Side chains at the interface between a nanobody and a DUF2316 protein

Our target is a DUF2316 family protein from Lactobacillaceae: MSLNFLERKRTSKELKSNFELLGKSSKEVAVALGTNEDKINDILNLKNAKMEDPWILKNYMDTEIRKNGKEPIKYSKLVGNHENYYFLDIDYINGKKIE

Our starting binder is a nanobody of 122 residues: QVQLVESGGGSVQPGGSLRLSCVVSGYILGGLIIGWFRQVPGKGLEWVSGIAGSTGKTYYADSVKGRFTISQDNAKNTVYLQMNSLKPEDTAMYYCAAEFGFFPGGGEFEYWGKGTQVTVSS

Structure prediction before any mutation:
């Protein structure tokens, strides 16, 4: 079992924890992001997702959690400004929609 | 599990062309960074080319710039390496490899194909 696999499993747990803290249904989140519930569930598990999708979901959840007066649970790997990673499509992430 | 299967290798004369294919299963290309590597007998593994599956942005080693083109077909979940103006020095076993592009990595590719042989000789 690779260290990268463990890091992905940890990140999936962190996404799910923030999803719970968010207090919205997968349907509500899917509507907000222009996608469907299956896609949201896939992203929460890092399953068959575009590399930008976890960043889009994370950013949405962070914003909505803070609007409710709470602080997001800390991430181990989805950290820093996504604009610093050369392989990510920054314009797609800033569009705040999951295709 | 991500699996990678290369094809398209073979024997050609110097100046010839080949197109390698890397069929990816178990994950969409948009989540992956795909690389081509090659190994010449008696030498270490050499990175040749890469593509970020989400953006389609391409990268090349200096030794192949202008001769090789990496591309992708998302509908077939396949990455290609078009190799033109082949030289005897390009003779090697060619491997495609993949890593996830979600967050910073050390450039360590997690999944590897079994390789396809390219031989360039007179």
């Amino acid at each position: 079992m690779s260290l990268n696999f463990l890091e992905r499993k940890r990140t999936s747990k962190e996404l799910k924890s923030n999803f719970e803290l968010l207090g919205k249904s997968s349907k509500e989140v899917a509507v907000a992001l222009g996608t469907n519930e299956d896609k949201i569930n896939d992203i929460l598990n890092l399953k068959n997702a575009k590399m930008e999708d976890p960043w889009i979901l994370k950013n949405y959840m962070d914003t909505e959690i803070r609007k409710n007066g709470k602080e997001p649970i800390k991430y181990s790997k989805l950290v820093g400004n996504h604009e610093n990673y050369y392989f990510l499509d920054i314009d797609y992430i800033n569009g705040k929609k999951i295709e | 599990q991500v699996q990678l299967v290369e094809s398209g290798g073979g024997s050609v004369q110097p100046g010839g062309s080949l197109r390698l294919s890397c069929v990816v299963s178990g994950y969409i290309l948009g989540g992956l960074i795909i690389g081509w590597f090659r190994q010449v007998p008696g030498k270490g593994l050499e990175w040749v080319s890469g593509i970020a599956g989400s953006t389609g942005k391409t990268y090349y080693a200096d030794s192949v710039k202008g001769r090789f083109t990496i591309s992708q077909d998302n509908a077939k979940n396949t990455v290609y390496l078009q190799m033109n103006s082949l030289k005897p020095e390009d003779t090697a076993m060619y491997y495609c490899a993949a890593e996830f592009g979600f967050f910073p990595g050390g450039g360590e590719f997690e999944y590897w194909g079994k390789g396809t042989q390219v031989t360039v000789s007179s």

Every structure and binding effect here is inferred by computation, and none is measured. Numbering runs sequentially along each chain, without an antibody scheme.

Let's begin with the site. The binder's first recognition loop, CDR1, lies along target residues Leu46 to Met51. CDR2 reaches target Glu52 and a loop carrying Tyr86 and Asp89. CDR3 sets Phe102 and Phe103 against a partly helical surface around target Arg8, which forms a salt bridge with binder Glu110. Each design alters the best binder so far, which we call the template.

We start with serine 54 to glutamate, in CDR2. The serine rests against target Met51 and hydrogen-bonds to Glu52. When this substitution enters the template, predicted binding is greatly weakened. No reliable pose emerges, and a likely cause is repulsion between the new carboxylate and target Glu52.

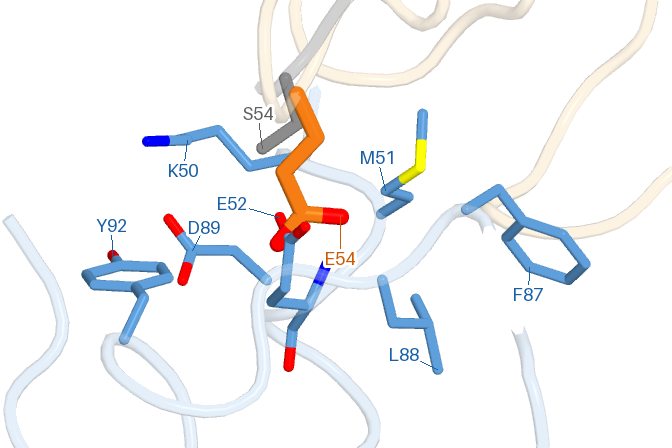
Serine 54 (old side chain, gray) to glutamate (new, orange), overlaid on the template's pose near target Met51, Glu52 and Asp89 (blue). These views use one predicted model apiece and draw its polar contacts as dashes; the description keeps to bonds found in a majority of the models.

Now take that same serine 54 to threonine. If this is applied, binding is expected to go down. Threonine keeps the hydrogen bond and touches target Met51 and Glu52, but binder Ile33 loses target Phe87, and binder Phe102 loses target Leu46. The extra methyl may shift how the binder sits.

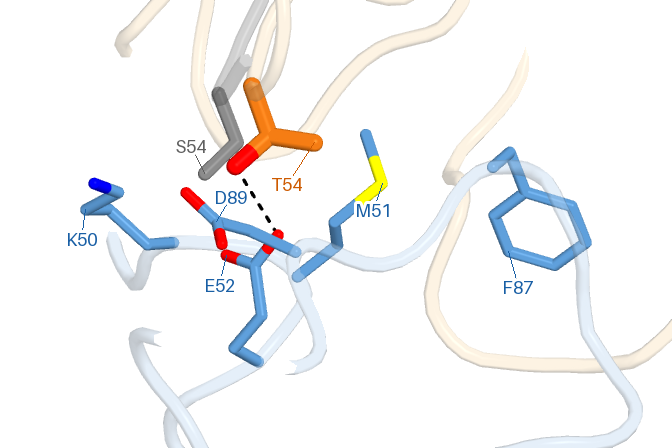
Serine 54 to threonine, with target Met51, Glu52 and Phe87.

In CDR1, we change glycine 30 to leucine. The glycine shares a backbone hydrogen bond with target Met51. Bearing this substitution, the binder is predicted to bind much less strongly. It finds no dependable pose, perhaps because a branched, greasy side chain fits poorly beside target Lys50.

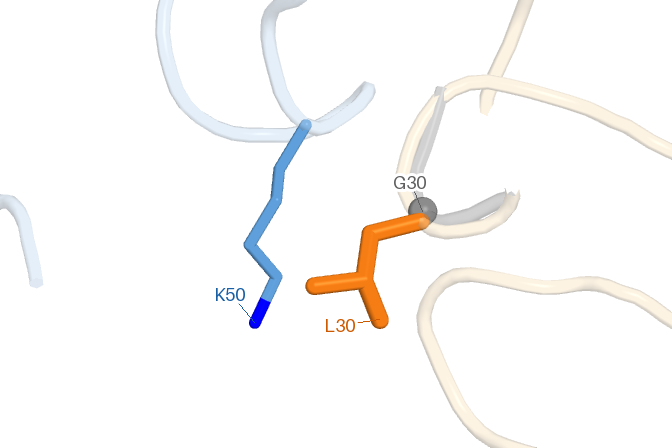
Glycine 30 to leucine, overlaid on the template's pose beside target Lys50.

The next design pairs glycine 31 to asparagine with serine 54 to histidine. The CDR1 glycine grazes target Ala49, Lys50 and Met51, while the serine bonds to Glu52. Against the template, the pair is predicted to make a far poorer binder. The pose is uncertain. Both residues grow, so either could cause crowding.

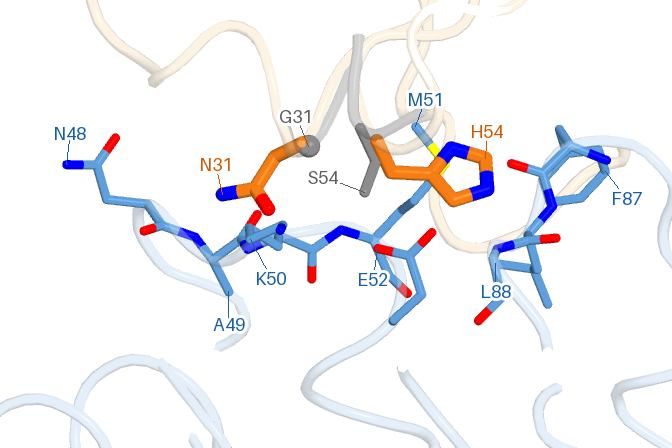
Glycine 31 to asparagine and serine 54 to histidine, overlaid on the template's pose near target Asn48 through Glu52.

Consider tyrosine 27 to glutamate with leucine 32 to threonine, both in CDR1. The tyrosine lies along target Leu46 to Ala49, hydrogen-bonding to the backbone there, and the leucine just brushes Met51. Introducing the pair sharply decreases predicted affinity. No convincing pose remains. Losing the aromatic ring is a plausible cause, though we cannot separate the two substitutions.

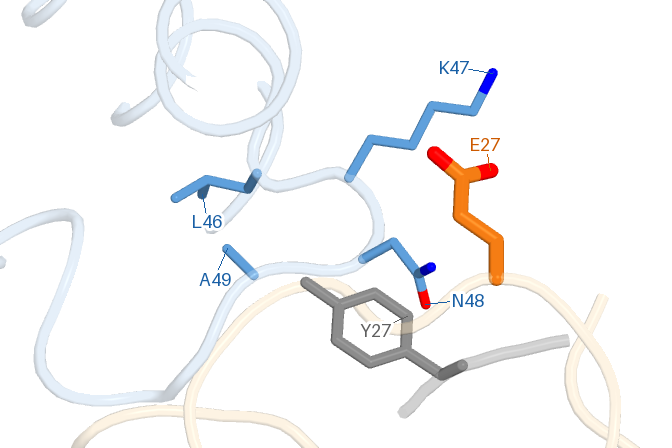
Tyrosine 27 to glutamate, overlaid on the template's pose along target Leu46 through Ala49.

What about glycine 31 to alanine, where the binder skims target Ala49 to Met51? This variant is expected to lose affinity. Alanine makes the same faint contacts, but binder Tyr27 loses its hydrogen bonds to target Leu46 and Asn48, and its packing against Asn48. Even a methyl seems to disturb the loop here.

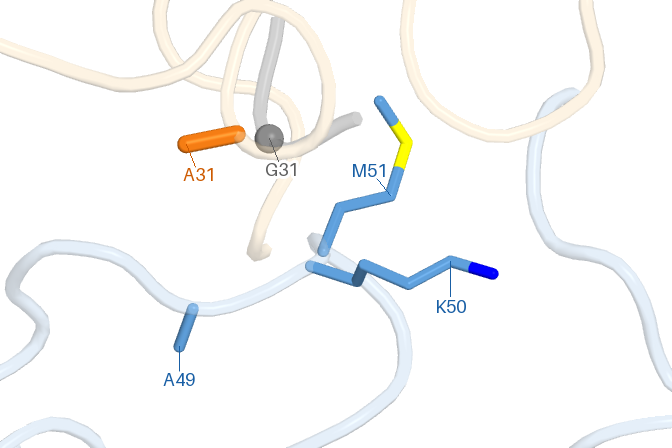
Glycine 31 to alanine, with target Ala49, Lys50 and Met51.

Back in CDR2, we take threonine 55 to glycine. The threonine leans on target Asp89. When this substitution is made, predicted binding is improved, and the design becomes our template. Glycine hardly reaches Asp89, but binder Lys57 gains a hydrogen bond to the backbone of target Tyr86. A smaller, more flexible residue may let the loop settle better.

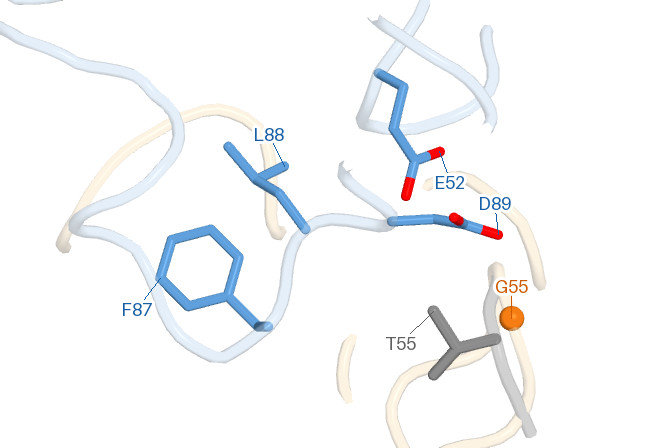
Threonine 55 to glycine, with target Phe87, Leu88 and Asp89.

In CDR3 comes glycine 105 to serine, at a position only glancing off target Asn4. If this is applied, binding is expected to go up, so we carry it forward too. Serine is just as marginal a partner for Asn4, but binder Pro104 now packs against target Phe87. Serine may restrict the backbone in a way that positions its neighbor.

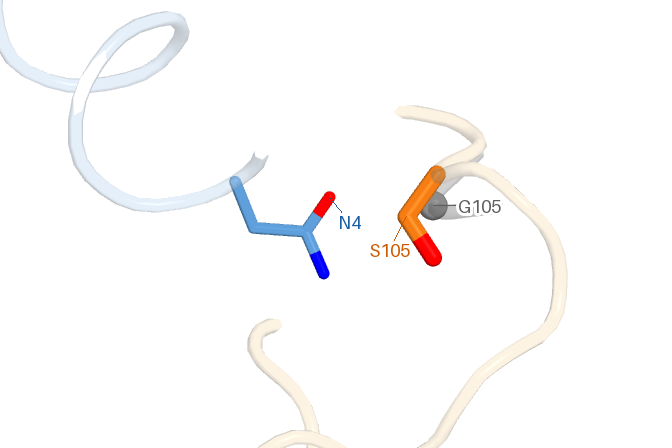
Glycine 105 to serine, with target Asn4.

Next is isoleucine 28 to threonine, in CDR1. The isoleucine covers target Asn48, Ala49 and Lys50, and its backbone hydrogen-bonds to Asn48. Bearing threonine, the binder is predicted to bind less strongly. The Asn48 contacts survive, but those with Ala49 and Lys50 go, probably because the shorter, more polar side chain cannot span them.

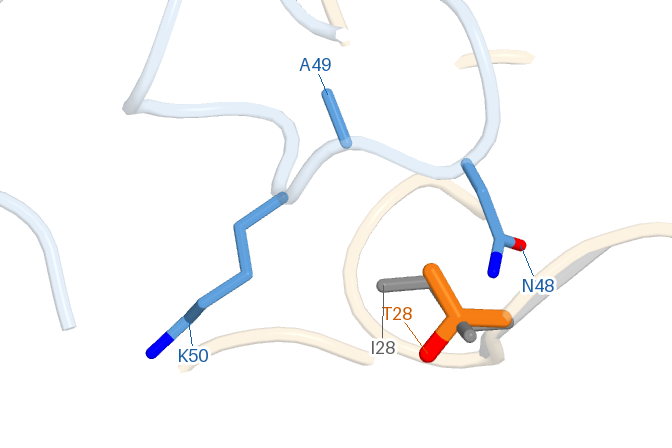
Isoleucine 28 to threonine, with target Asn48, Ala49 and Lys50.

Now combine isoleucine 28 to threonine with phenylalanine 100 to tyrosine. That CDR3 phenylalanine lies against target Arg8. Against the template, this is predicted to leave a poorer binder. Tyrosine keeps the Arg8 contact, while threonine again gives up target Ala49 and Lys50, which probably accounts for the loss.

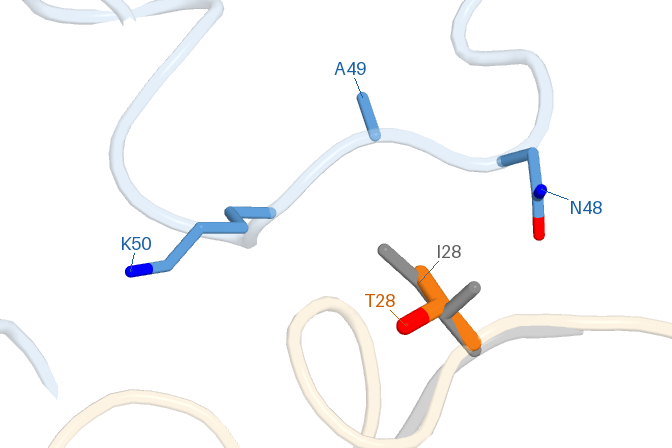
Isoleucine 28 to threonine in this paired design, with target Asn48 through Lys50.

Another design joins isoleucine 28 to threonine with proline 104 to serine. The CDR3 proline nestles against target Tyr85 and Phe87. Introducing both greatly decreases computed affinity. Threonine sheds the same contacts, and serine keeps only Phe87. Despite new contacts with target Ser2 and Asn4, the salt bridge to Arg8 breaks, and binder Phe102 loses target Ala49 and its hydrogen bond to Trp55. Since threonine alone costs less, serine seems to unsettle CDR3 in this setting.

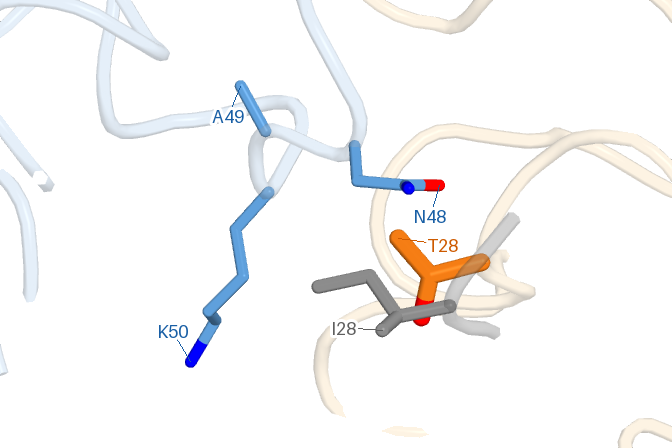
Isoleucine 28 to threonine in this design, beside target Asn48, Ala49 and Lys50.

Take alanine 52 to glycine, in CDR2, with phenylalanine 100 to tyrosine. The old residues touch target Phe87 and Arg8, respectively. This variant is expected to keep about the same affinity, and the template stays. Tyrosine holds Arg8, while glycine only skims Met51 and Phe87. CDR2 gains backbone hydrogen bonds to target Glu52 and Asp89, but the binder loses some packing against Met51, Tyr86 and Phe87. The changes may cancel.

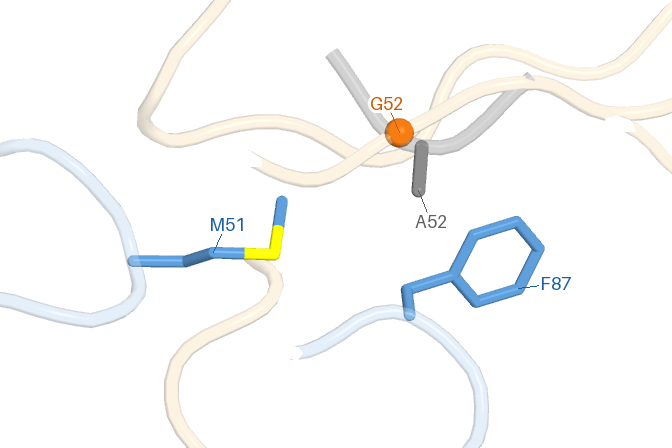
Alanine 52 to glycine, with target Met51 and Phe87.

Now proline 104 to serine comes with serine 105 back to glycine. The proline sits against target Tyr85 and Phe87, and the serine grazes Asn4. When both enter the template, predicted binding is greatly weakened. Ser104 scarcely meets either ring. Gly105 gains a backbone hydrogen bond to target Tyr86, but binder Phe102 again loses its bond to target Trp55. Removing a proline while adding a glycine may leave CDR3 too loose.

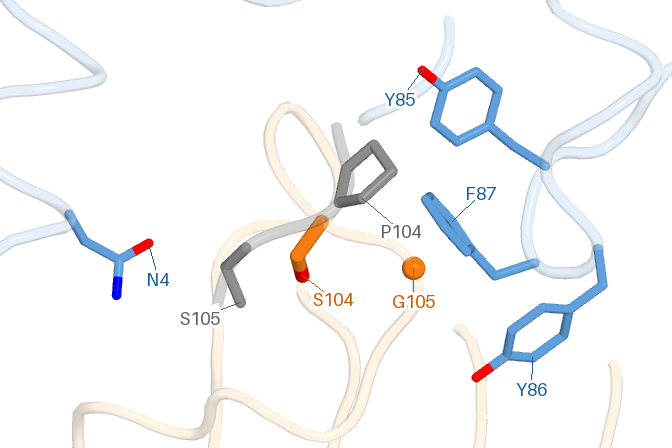
Proline 104 to serine and serine 105 to glycine, with target Asn4, Tyr85, Tyr86 and Phe87.

Suppose we pair alanine 52 to glycine with proline 104 to serine. Both old residues contact target Phe87, and the proline also meets Tyr85. If these are applied, binding is expected to go up, and both pass into the template. The new residues make only faint contacts, but binder Lys57 and Tyr59 now press against target Phe87, and binder Phe103 against target Leu78. Trimming both positions may let other side chains close around Phe87. Neither substitution is tried alone, so the credit belongs to the pair.

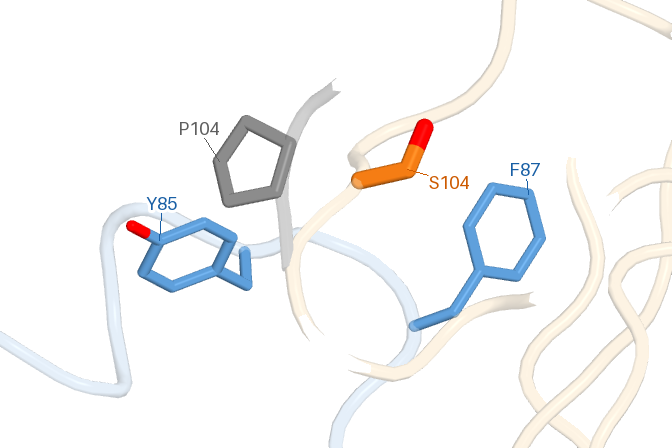
Proline 104 to serine, with target Tyr85 and Phe87.

We return to CDR1 for glycine 30 to glutamine, at the backbone bond to target Met51. Bearing glutamine, the binder is predicted to bind about as strongly, so the template keeps glycine. The bond persists, and glutamine lies against target Lys50. A flexible, polar side chain may fit where leucine does not, although the template has also changed since that design.

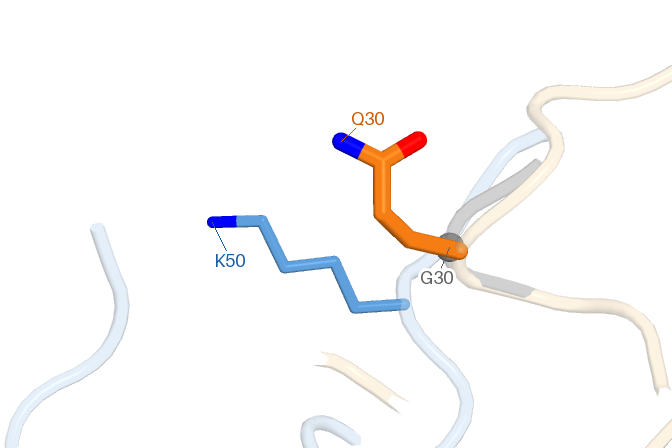
Glycine 30 to glutamine, with target Lys50.

Nearby is leucine 32 to aspartate. The leucine makes only slight contact with target Met51. Against the template, this is predicted to give a far poorer binder. No reliable pose appears, and so slight a contact does not explain why. Leucine may support the loop's own shape, which would also fit the earlier design with threonine here.

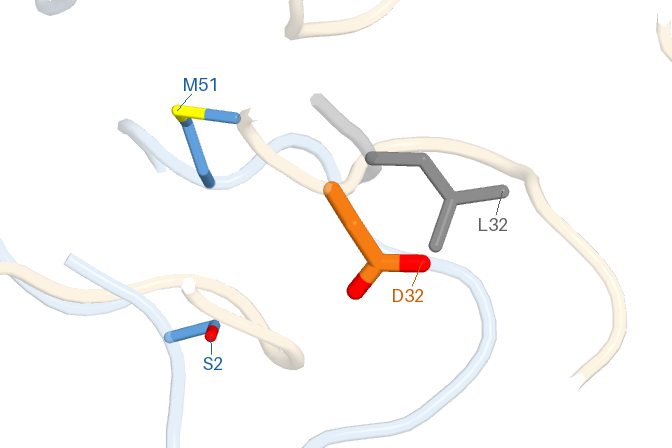
Leucine 32 to aspartate, with target Ser2 and Met51.

Consider glycine 50 to tyrosine, in CDR2, with glycine 101 to lysine, in CDR3. The first glycine brushes target Phe87, the second Met51 and Leu88. Introducing them sharply decreases predicted affinity. Tyrosine finds no consistent partner, while lysine packs against target Met51 and Phe87. Some contacts form elsewhere, but binder Lys57 leaves target Phe87, and binder Tyr59 and Ser105 lose contacts with target Tyr86. Bulk at either position may displace a better arrangement.

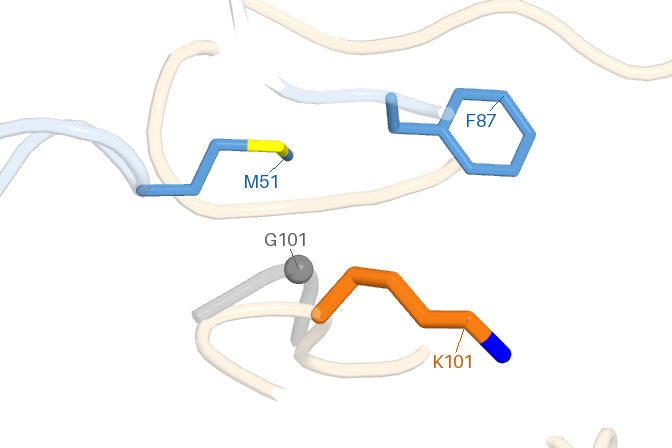
Glycine 101 to lysine, with target Met51 and Phe87.

The best design overall therefore carries alanine 52 to glycine, threonine 55 to glycine, proline 104 to serine and glycine 105 to serine. It is predicted to bind far better than the start, with a confidently modelled interface.

Here is its sequence: QVQLVESGGGSVQPGGSLRLSCVVSGYILGGLIIGWFRQVPGKGLEWVSGIGGSGGKTYYADSVKGRFTISQDNAKNTVYLQMNSLKPEDTAMYYCAAEFGFFSSGGEFEYWGKGTQVTVSS

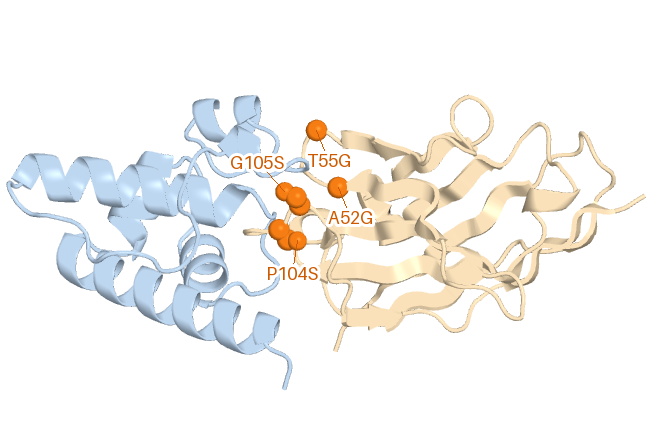
The whole final complex, with the target pale blue, the binder pale orange and side chains that differ from the start as orange spheres.

So what does this target want? Along its Leu46 to Met51 loop, the predictions favor the binder's aromatic Tyr27 and hydrophobic Ile28, supported by a backbone bond from position 30, glycine at 31 and leucine at 32. Around target Arg8, the best design keeps rings at 100, 102 and 103 and an acid at 110, though of these only position 100 is varied. Facing target Glu52, the predictions favor a small hydroxyl side chain, Ser54. Around target Tyr86 to Asp89, they favor glycines at 52 and 55 with serines at 104 and 105, leaving binder Ile33, Lys57 and Tyr59 to enclose target Phe87.

They argue against acid or added bulk at binder position 54, leucine at 30, threonine at 28, aspartate at 32, and large residues at 50 and 101 together. And they favor serine at 104 only in the company of glycine at 52, so a substitution has to be judged alongside the residues that share its patch of the target.